# Designing an antibody Fv against a nonstructural protein

The target is a nonstructural protein, or possibly one domain of it: MKYFVFAIRDAKVGFMAPTVEQNAPSAVRNFEHAVQNSFSLMNSHPGDYDLYQIGTFDSDSGEIEKQLPEHLCSASDIVR

The starting Fv, with heavy chain (HC) and light chain (LC) each numbered sequentially: VH: QVQLVQSGAEVKKPGASVKLSCKASGYTFTDYRLHWVRQAPGQSLEWLGWISPKFDLIQYSQKFQDRVTITRDTSARTSYMELSSLRSGDTAVYFCARATEVGHRYYLDYWGKGTLVTVSS VL: DIQMTQSPDSLAVSLGERATINCKSSQSLLHSLYKKNALAWYQQKPGQPPKVLIYWASTRASGVPDRFSASGSGTDFTLTISSLQAADVAVYYCHQYLVGRNTFGQGTKVEIK

The two are predicted to dock like this:
């Protein structure tokens, strides 16, 4: 089964620890939830955080393949 | 040859809805975002939103998010834009335009000819 | 949203002379990952859709004549037409695509003096 690898990037630090999700909408939904948490840095500093797809993961072979980071969502578009 | 063919002109009354179409050809529809942009007569360009068939994602303008719905039919290589609760200020030419997602390029490289929507009582 | 302000609103330039259009954003357009400014310039002639001239602030799109050039970084950007031709009479727009929600400038009308 093919999964996708996602990471939030902090503009001040770099990419945070990646996660594996079935598709981009699932990763975006999780990101939106985290950004809407009023106690998070992503809520208070949304200009610093963006979500990217950075690779794929094959659960049958265990292979991870990198890709050029593709931008999916900006925290500043979530916090209004 | 990349082409974006848009539906014909519409005349609507205030309070109605309009659904416009944009049919793409000459490229792999699922690889590129499609944007909707409008222009009132004599006015500037106003961005409405985009849809990414590649990632199955949509983003709307904050101003229009409560009234605009962007969808797609991948088998028809067509995007639709629906604007509800029309008012006279919605009279404009509505464009669709393709953005590249490859190579971190998000500029709008191909544009449809636009669809005139007139809202009048 | 990122605000985009163009100046002047219109300008008249003699054939063969230089035209200069400015665009200012309310915040930096420098993409921290790609290290490029997420700004494009478009030309729109009457009755036509816009056509891209410049992307990433300074890169000329394919088929765009050398007389079009652009520069700038951060919040201040400039489009230059080094020798205005009759075909260059149009409205010019800047466009930011740094974040998901895009924004256009209000446009600058260029006319022959």
């Amino acid at each position: 089964m093919k999964y996708f690898v996602f990471a939030i990037r902090d503009a001040k630090v770099g990419f945070m620890a990646p996660t594996v999700e079935q598709n981009a909408p699932s990763a975006v939904r999780n990101f939106e939830h985290a950004v809407q948490n009023s106690f998070s840095l992503m809520n208070s500093h949304p200009g610093d955080y963006d979500l990217y797809q950075i690779g794929t993961f094959d659960s049958d072979s265990g292979e991870i393949e990198k890709q050029l980071p593709e931008h999916l969502c900006s925290a500043s578009d979530i916090v209004r | 040859q990349v082409q974006l063919v848009q539906s014909g002109a519409e005349v609507k009354k205030p309070g109605a809805s309009v659904k416009l179409s944009c049919k793409a050809s000459g490229y792999t529809f699922t690889d590129y975002r499609l944007h909707w942009v409008r222009q009132a007569p004599g006015q500037s360009l106003e961005w409405l939103g985009w849809i990414s068939p590649k990632f199955d994602l949509i983003q709307y303008s904050q101003k229009f998010q409560d009234r605009v719905t962007i969808t797609r039919d991948t088998s028809a290589r067509t995007s639709y834009m629906e604007l509800s609760s029309l008012r006279s200020g919605d009279t404009a030419v509505y464009f669709c335009a393709r953005a590249t997602e490859v190579g971190h390029r998000y500029y709008l490289d191909y544009w449809g000819k636009g669809t005139l929507v007139t809202v009048s009582s | 949203d990122i605000q985009m302000t163009q100046s002047p609103d219109s300008l008249a330039v003699s054939l063969g002379e230089r035209a200069t259009i400015n665009c200012k954003s309310s915040q930096s357009l420098l993409h921290s990952l790609y290290k490029k400014n997420a700004l494009a310039w478009y030309q729109q002639k009457p009755g036509q859709p816009p056509k891209v001239l410049i992307y990433w602030a300074s890169t000329r799109a394919s088929g765009v004549p050398d007389r079009f050039s652009a520069s700038g970084s951060g919040t201040d950007f400039t489009l230059t037409i080094s020798s205005l031709q009759a075909a260059d009479v149009a409205v010019y727009y800047c466009h930011q695509y740094l974040v998901g929600r895009n924004t256009f400038g209000q446009g600058t009308k260029v006319e022959i003096k």

All structures and outcomes here are a model's predictions, plausible but not confirmed by experiment.

## CDR-H2 and the LC loops

Round 1 tries HC F55H, and predicted affinity is essentially unchanged. In CDR-H2, F55 lies against target A24, Q53, E70 and L72. Histidine keeps a flat ring there, giving up Q53 but hydrogen bonding to E70, perhaps an even trade. The starting design remains the current lead.

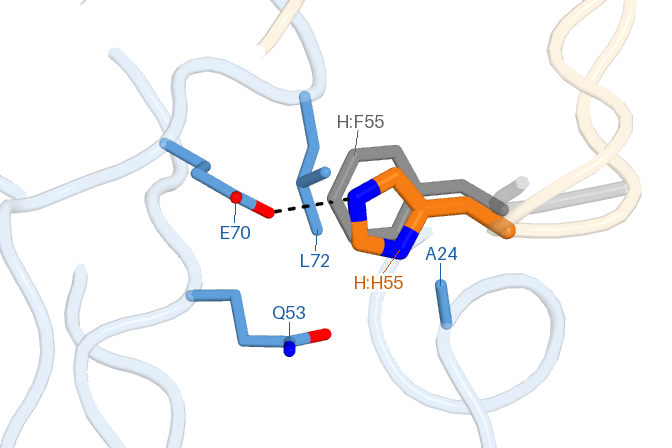
HC F55H beside target A24, Q53, E70 and L72, with the old side chain gray, the new one orange and target residues blue. These views use one predicted model apiece and draw its polar contacts as dashes; the text goes by what most predictions agree on, which may be fewer bonds.

Round 2 pairs LC S32E with LC R101N and scores far below the current lead. S32, in CDR-L1, had hydrogen bonded to target R9 and touched A11. R101, in CDR-L3, had rested on target D77 and bonded to it through its backbone. Glutamate might seem a natural partner for R9, but the model cannot place this variant reliably, so neither substitution can be blamed individually.

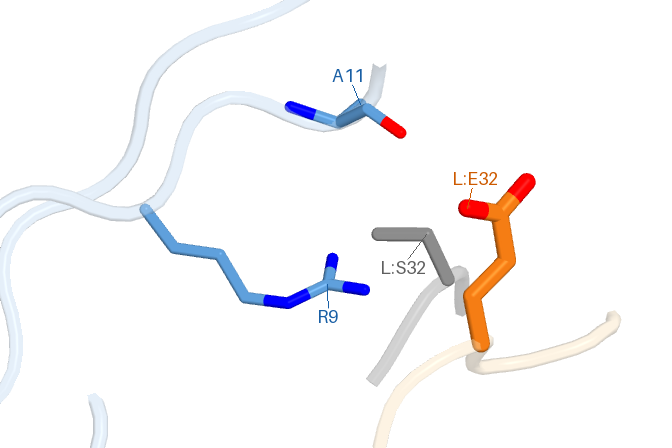
LC S32E with target R9 and A11.

With HC H104S, LC Y34D and LC V99T in round 3, binding becomes much less likely, by the model. H104, in CDR-H3, had grazed target L68 and P69, Y34 had hydrogen bonded to the P69 backbone, and V99 had leaned on S74. No dependable pose emerges to explain the drop.

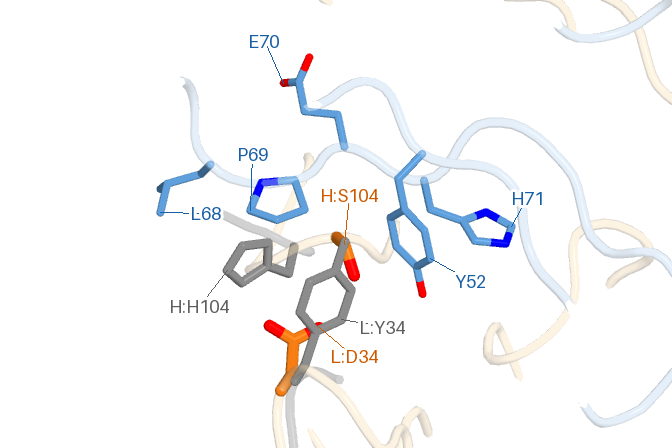
HC H104S and LC Y34D, overlaid on the earlier pose, with target Y52 and L68 to H71.

## CDR-H3 and the patch around target R9

Round 4 makes HC E101Q, which scores level with the current lead and is not kept. The CDR-H3 glutamate has no consistent partner, and the neutral glutamine only brushes target E70 and H71. HC Y106 gains contact with H71, including a hydrogen bond to its backbone, without evident benefit.

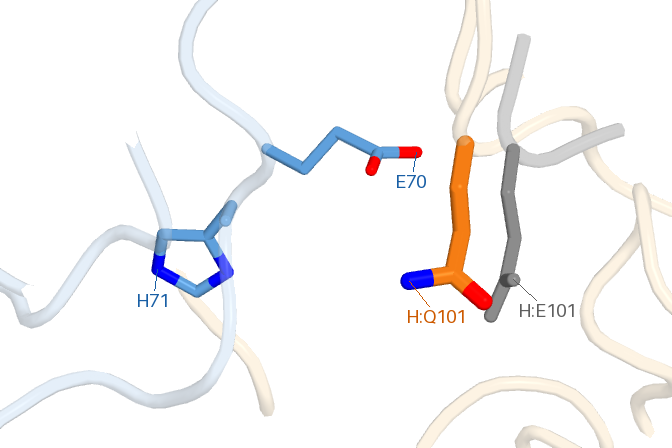
HC E101Q with target E70 and H71.

In round 5, HC Q59F, LC S32L and LC L33Y together weaken the modelled interaction. F59 adds target C73 to its contact with D77. L32 still touches A11 but has no hydroxyl to bond with R9, and Y33 keeps R9, F15 and Y52 while losing P69. These CDR-L1 losses may outweigh the added packing.

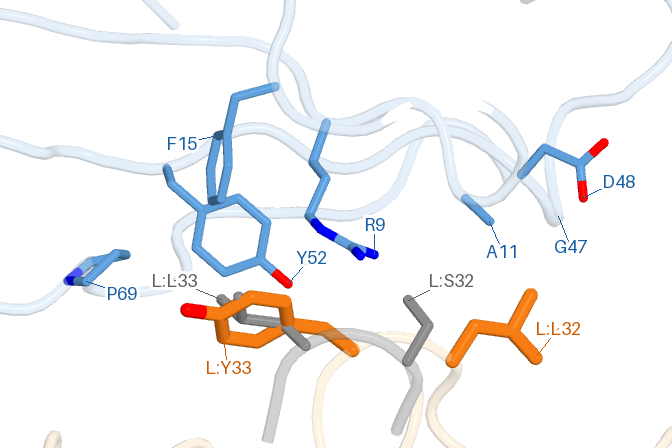
LC L33Y and S32L among target R9, A11, F15, G47, D48, Y52 and P69.

Round 6 combines LC S32W and LC R101K, and predicted affinity decreases. The pose shifts, and tryptophan covers target R9, F15, Y52 and P69, while LC L33 loses R9, F15 and Y52. The large ring seems merely to displace its neighbor, at the cost of serine's hydrogen bond. K101 also loses the backbone bond to D77, making only faint contact there.

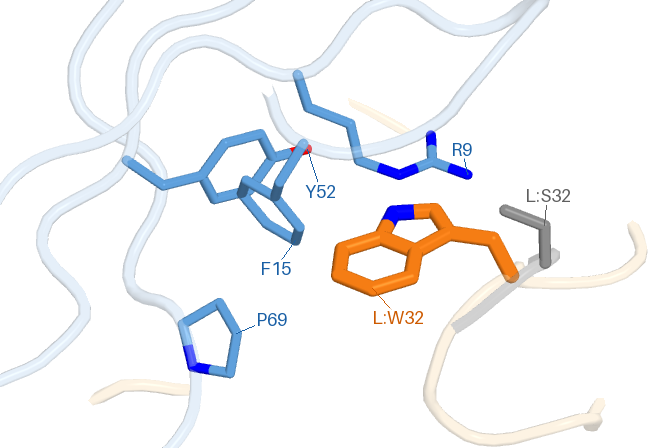
LC S32W with target R9, F15, Y52 and P69, the old binder overlaid on the new pose.

## CDR-H2 and CDR-L3

HC K54N, HC D56G and LC G100N make up round 7, which scores far below the current lead. K54 had formed a salt bridge with target E70, D56 had skimmed P25, and the G100 backbone had bonded to D77. Losing the positive charge or the compact glycine could be costly, but the variant's placement is too uncertain to tell.

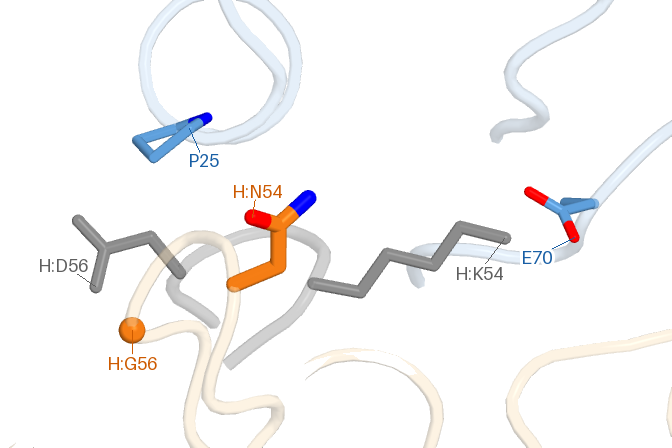
HC K54N and D56G, overlaid on the earlier pose, with target P25 and E70.

Round 8 brings HC D56N, LC V99I and LC R101G, and the modelled interaction gets much weaker. D56 had little contact to lose, whereas V99 and R101 had held CDR-L3 against target S74 and D77. Glycine removes the arginine side chain and may loosen the loop, though there is no trustworthy pose to check.

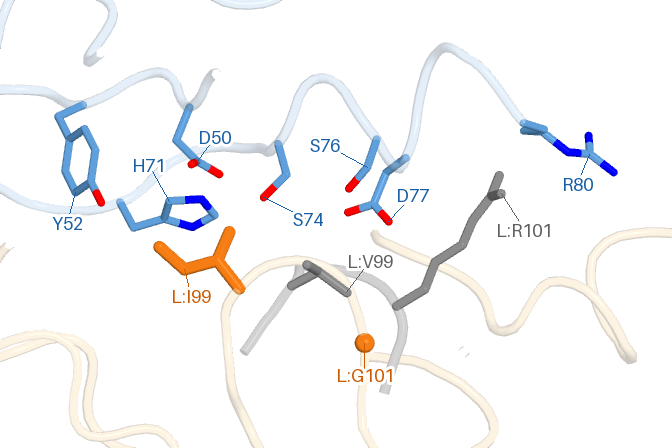
LC V99I and R101G with target D50, Y52, H71, S74, S76, D77 and R80.

Round 9 joins HC F55H to LC Y34H and LC G100M; predicted affinity falls sharply, and the model settles on no clear pose. F55H alone was neutral, so suspicion falls on the combination or on the LC positions, which had hydrogen bonded to target P69 and D77. The starting design is still the current lead.

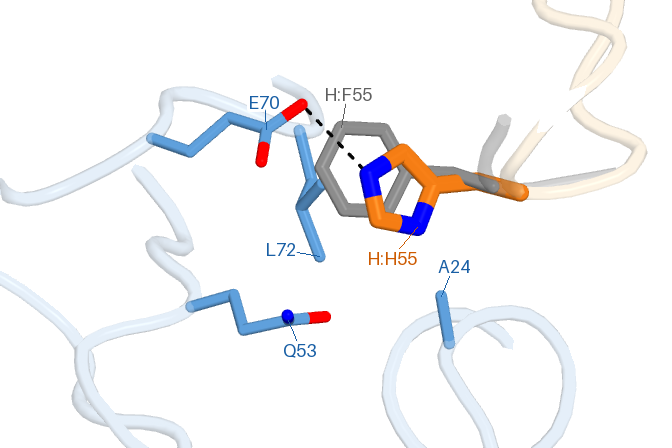
HC F55H with target A24, Q53, E70 and L72.

## The strand around target E70

Round 10 tests HC F55H, HC H104S and LC H31D, and predicted affinity increases greatly. H55 again hydrogen bonds to target E70, and S104 now sits against that residue. In the same CDR-H3 loop, HC R105 gains a hydrogen bond to target Y52, and HC Y106 gains one to E70. LC D31 only grazes Y52, where histidine had packed, and LC Y34 loses its bond to P69.

The smaller residues at HC 104 and LC 31 may let CDR-H3 settle closer, although no substitution can take sole credit. All three pass into the new current lead, in which HC E101 lies near the like charge of target E70.

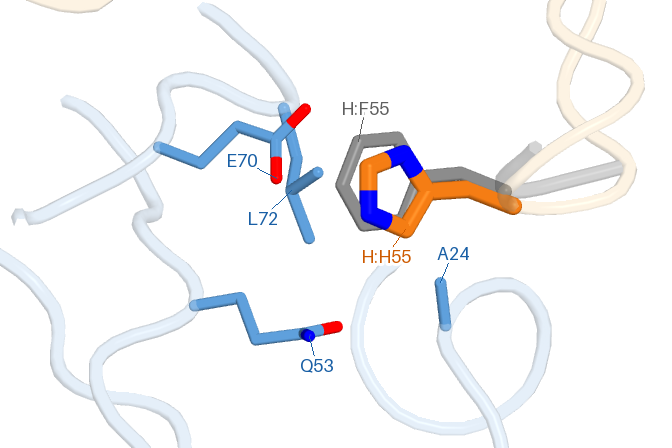
HC F55H and target A24, Q53, E70 and L72.

Round 11 returns to HC E101Q, and the modelled interaction gets stronger. Glutamine removes the charge next to target E70 and hydrogen bonds to the P69 backbone. HC R33 gains a salt bridge with E70, and S104 pairs backbone to backbone with target H71, while HC L57 slips off A24 and P25. Neutralizing position 101 probably matters now because it sits near an acid, whereas in round 4 it had no steady contact. This becomes the current lead.

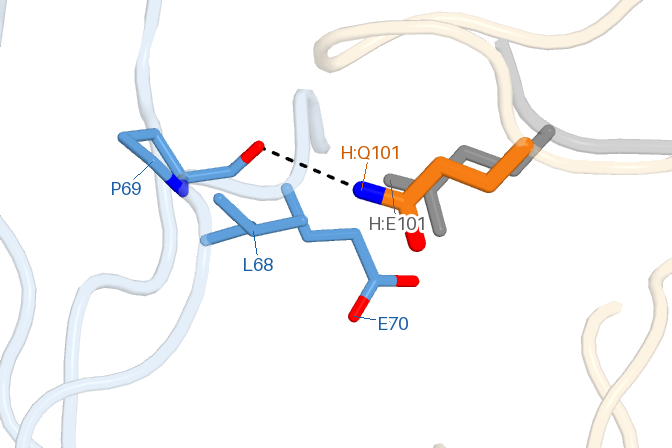
HC E101Q with target L68, P69 and E70.

## The LC loops and their HC neighbors

Round 12 introduces LC L33I and LC L98F, leaving the design far less likely to bind, by the model. L33 had spanned target R9, F15 and P69, but isoleucine, which branches closer to the backbone, reaches only R9. F98 loses leucine's light touch on H71 and S74, and HC Q101 loses its bond to P69. Leucine's shape may matter at 33, though the pair is not separated.

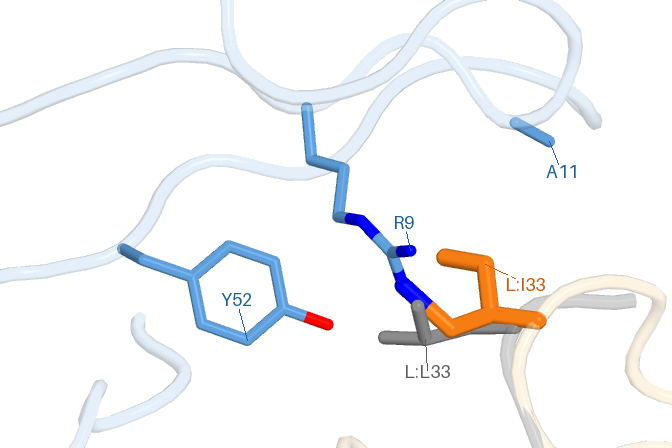
LC L33I with target R9, A11 and Y52, the old binder overlaid on the new pose.

HC D56S with LC V99N, in round 13, scores below the current lead. Position 56 stays marginal beside target P25, but N99 leaves S74 and D77 for H71. Despite new hydrogen bonds elsewhere, the HC R33 salt bridge and the HC Q101 bond disappear. Valine's compact, branched shape may help hold the loops in place.

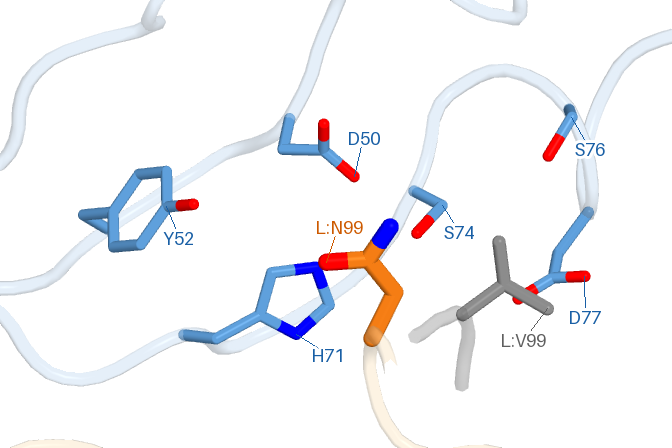
LC V99N with target D50, Y52, H71, S74, S76 and D77.

In round 14, HC Q59R and HC S104G lower predicted affinity. R59 trades a faint contact with target D77 for a salt bridge with E32. G104 keeps the backbone bond to H71 but has no side chain to rest on Y52 and P69. The R33 salt bridge and Q101 bond are lost here too, so the new ion pair apparently fails to compensate.

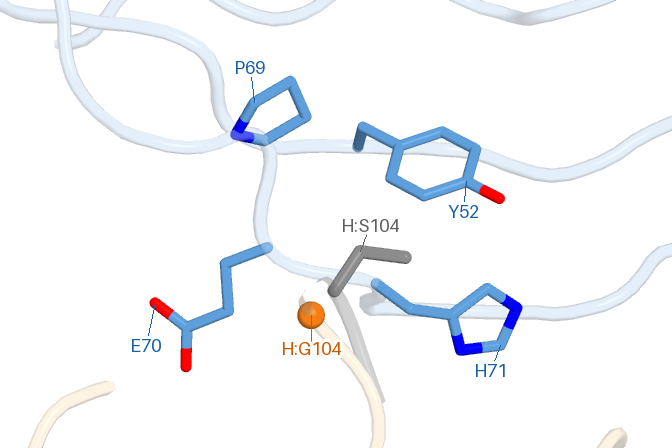
HC S104G with target Y52, P69, E70 and H71.

Round 15 tries LC V99T alone, with no appreciable change in predicted affinity. Threonine has roughly valine's shape and stays on target S74, though it leaves D77. HC R105 swaps a hydrogen bond to H71 for a salt bridge with D50, and HC Q101 loses its bond to P69. The current lead stands.

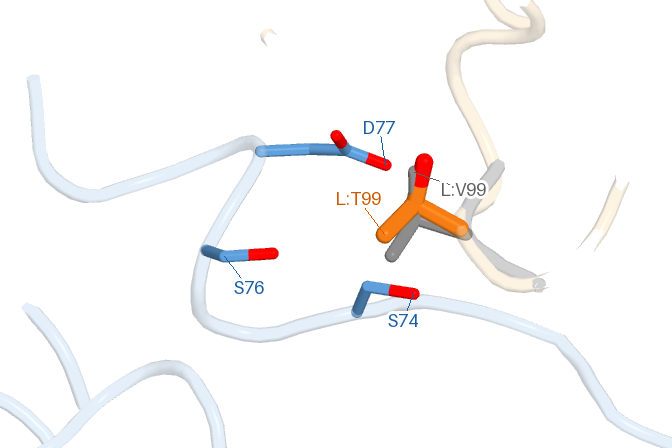
LC V99T with target S74, S76 and D77.

Round 16 couples LC Y34D with LC V99T, and the design scores above the current lead. Y34 had only brushed target P69, and D34 has no consistent contact. T99 stays on S74, LC R101 gains a hydrogen bond to the D77 backbone, and HC R105 loses its bond to H71. Since V99T alone was neutral, the gain points to Y34D, at least alongside threonine, but the contacts do not clearly explain it. Both are kept.

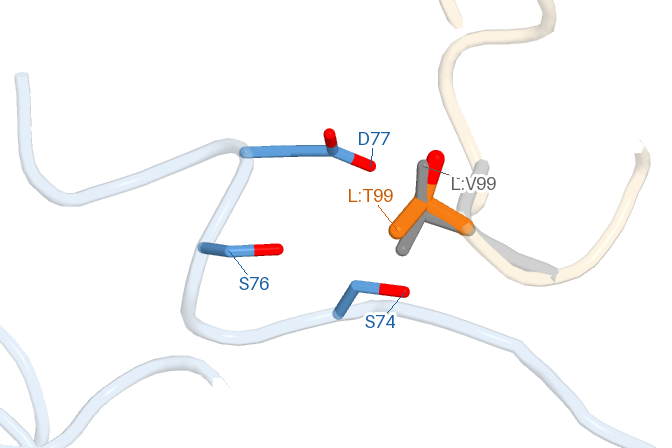
LC V99T beside target S74, S76 and D77.

## The whole interface

The best design, from round 16, is: VH: QVQLVQSGAEVKKPGASVKLSCKASGYTFTDYRLHWVRQAPGQSLEWLGWISPKHDLIQYSQKFQDRVTITRDTSARTSYMELSSLRSGDTAVYFCARATQVGSRYYLDYWGKGTLVTVSS VL: DIQMTQSPDSLAVSLGERATINCKSSQSLLDSLDKKNALAWYQQKPGQPPKVLIYWASTRASGVPDRFSASGSGTDFTLTISSLQAADVAVYYCHQYLTGRNTFGQGTKVEIK

It carries HC F55H, E101Q and H104S with LC H31D, Y34D and V99T, and scores far above the start, with a confidently predicted interface. It includes every substitution from round 3, a reminder that their modelled effect depends on the surrounding residues.

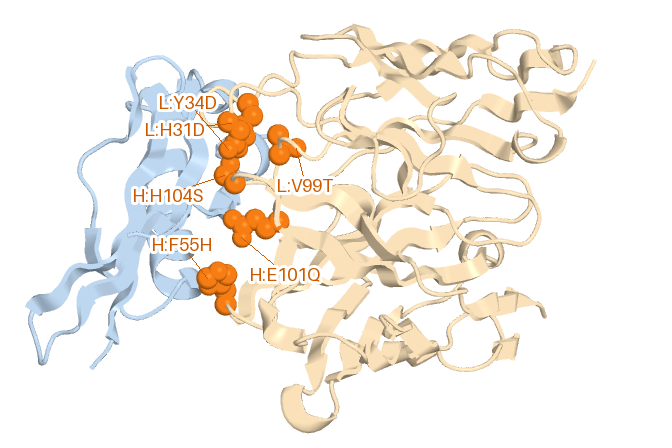
The final complex, with the target pale blue, the binder pale orange and side chains that differ from the start as orange spheres.

## What the target wants

The predictions favor surrounding target E70 with positive charges, at HC R33 and K54, and hydrogen bond donors, at HC H55 and Y106, with a neutral amide at nearby HC 101. They favor a small serine at HC 104, pairing with the H71 backbone, and HC R105 reaching Y52. HC L57 supplies hydrophobic contact with V28 and L72.

On the LC, the favored pattern is a small polar S32 for target R9, leucine at 33 across R9, F15, Y52 and P69, and valine or threonine at 99 against S74. G100 and R101 hold D77 through backbone hydrogen bonds. Aspartates suit positions 31 and 34 in this setting, despite little direct contact.

The predictions argue against an acid facing E70 and, less firmly because the substitutions came in groups, against bulk at LC 32, glycine at HC 104, asparagine at LC 99, and replacing HC K54 or LC L33, G100 or R101.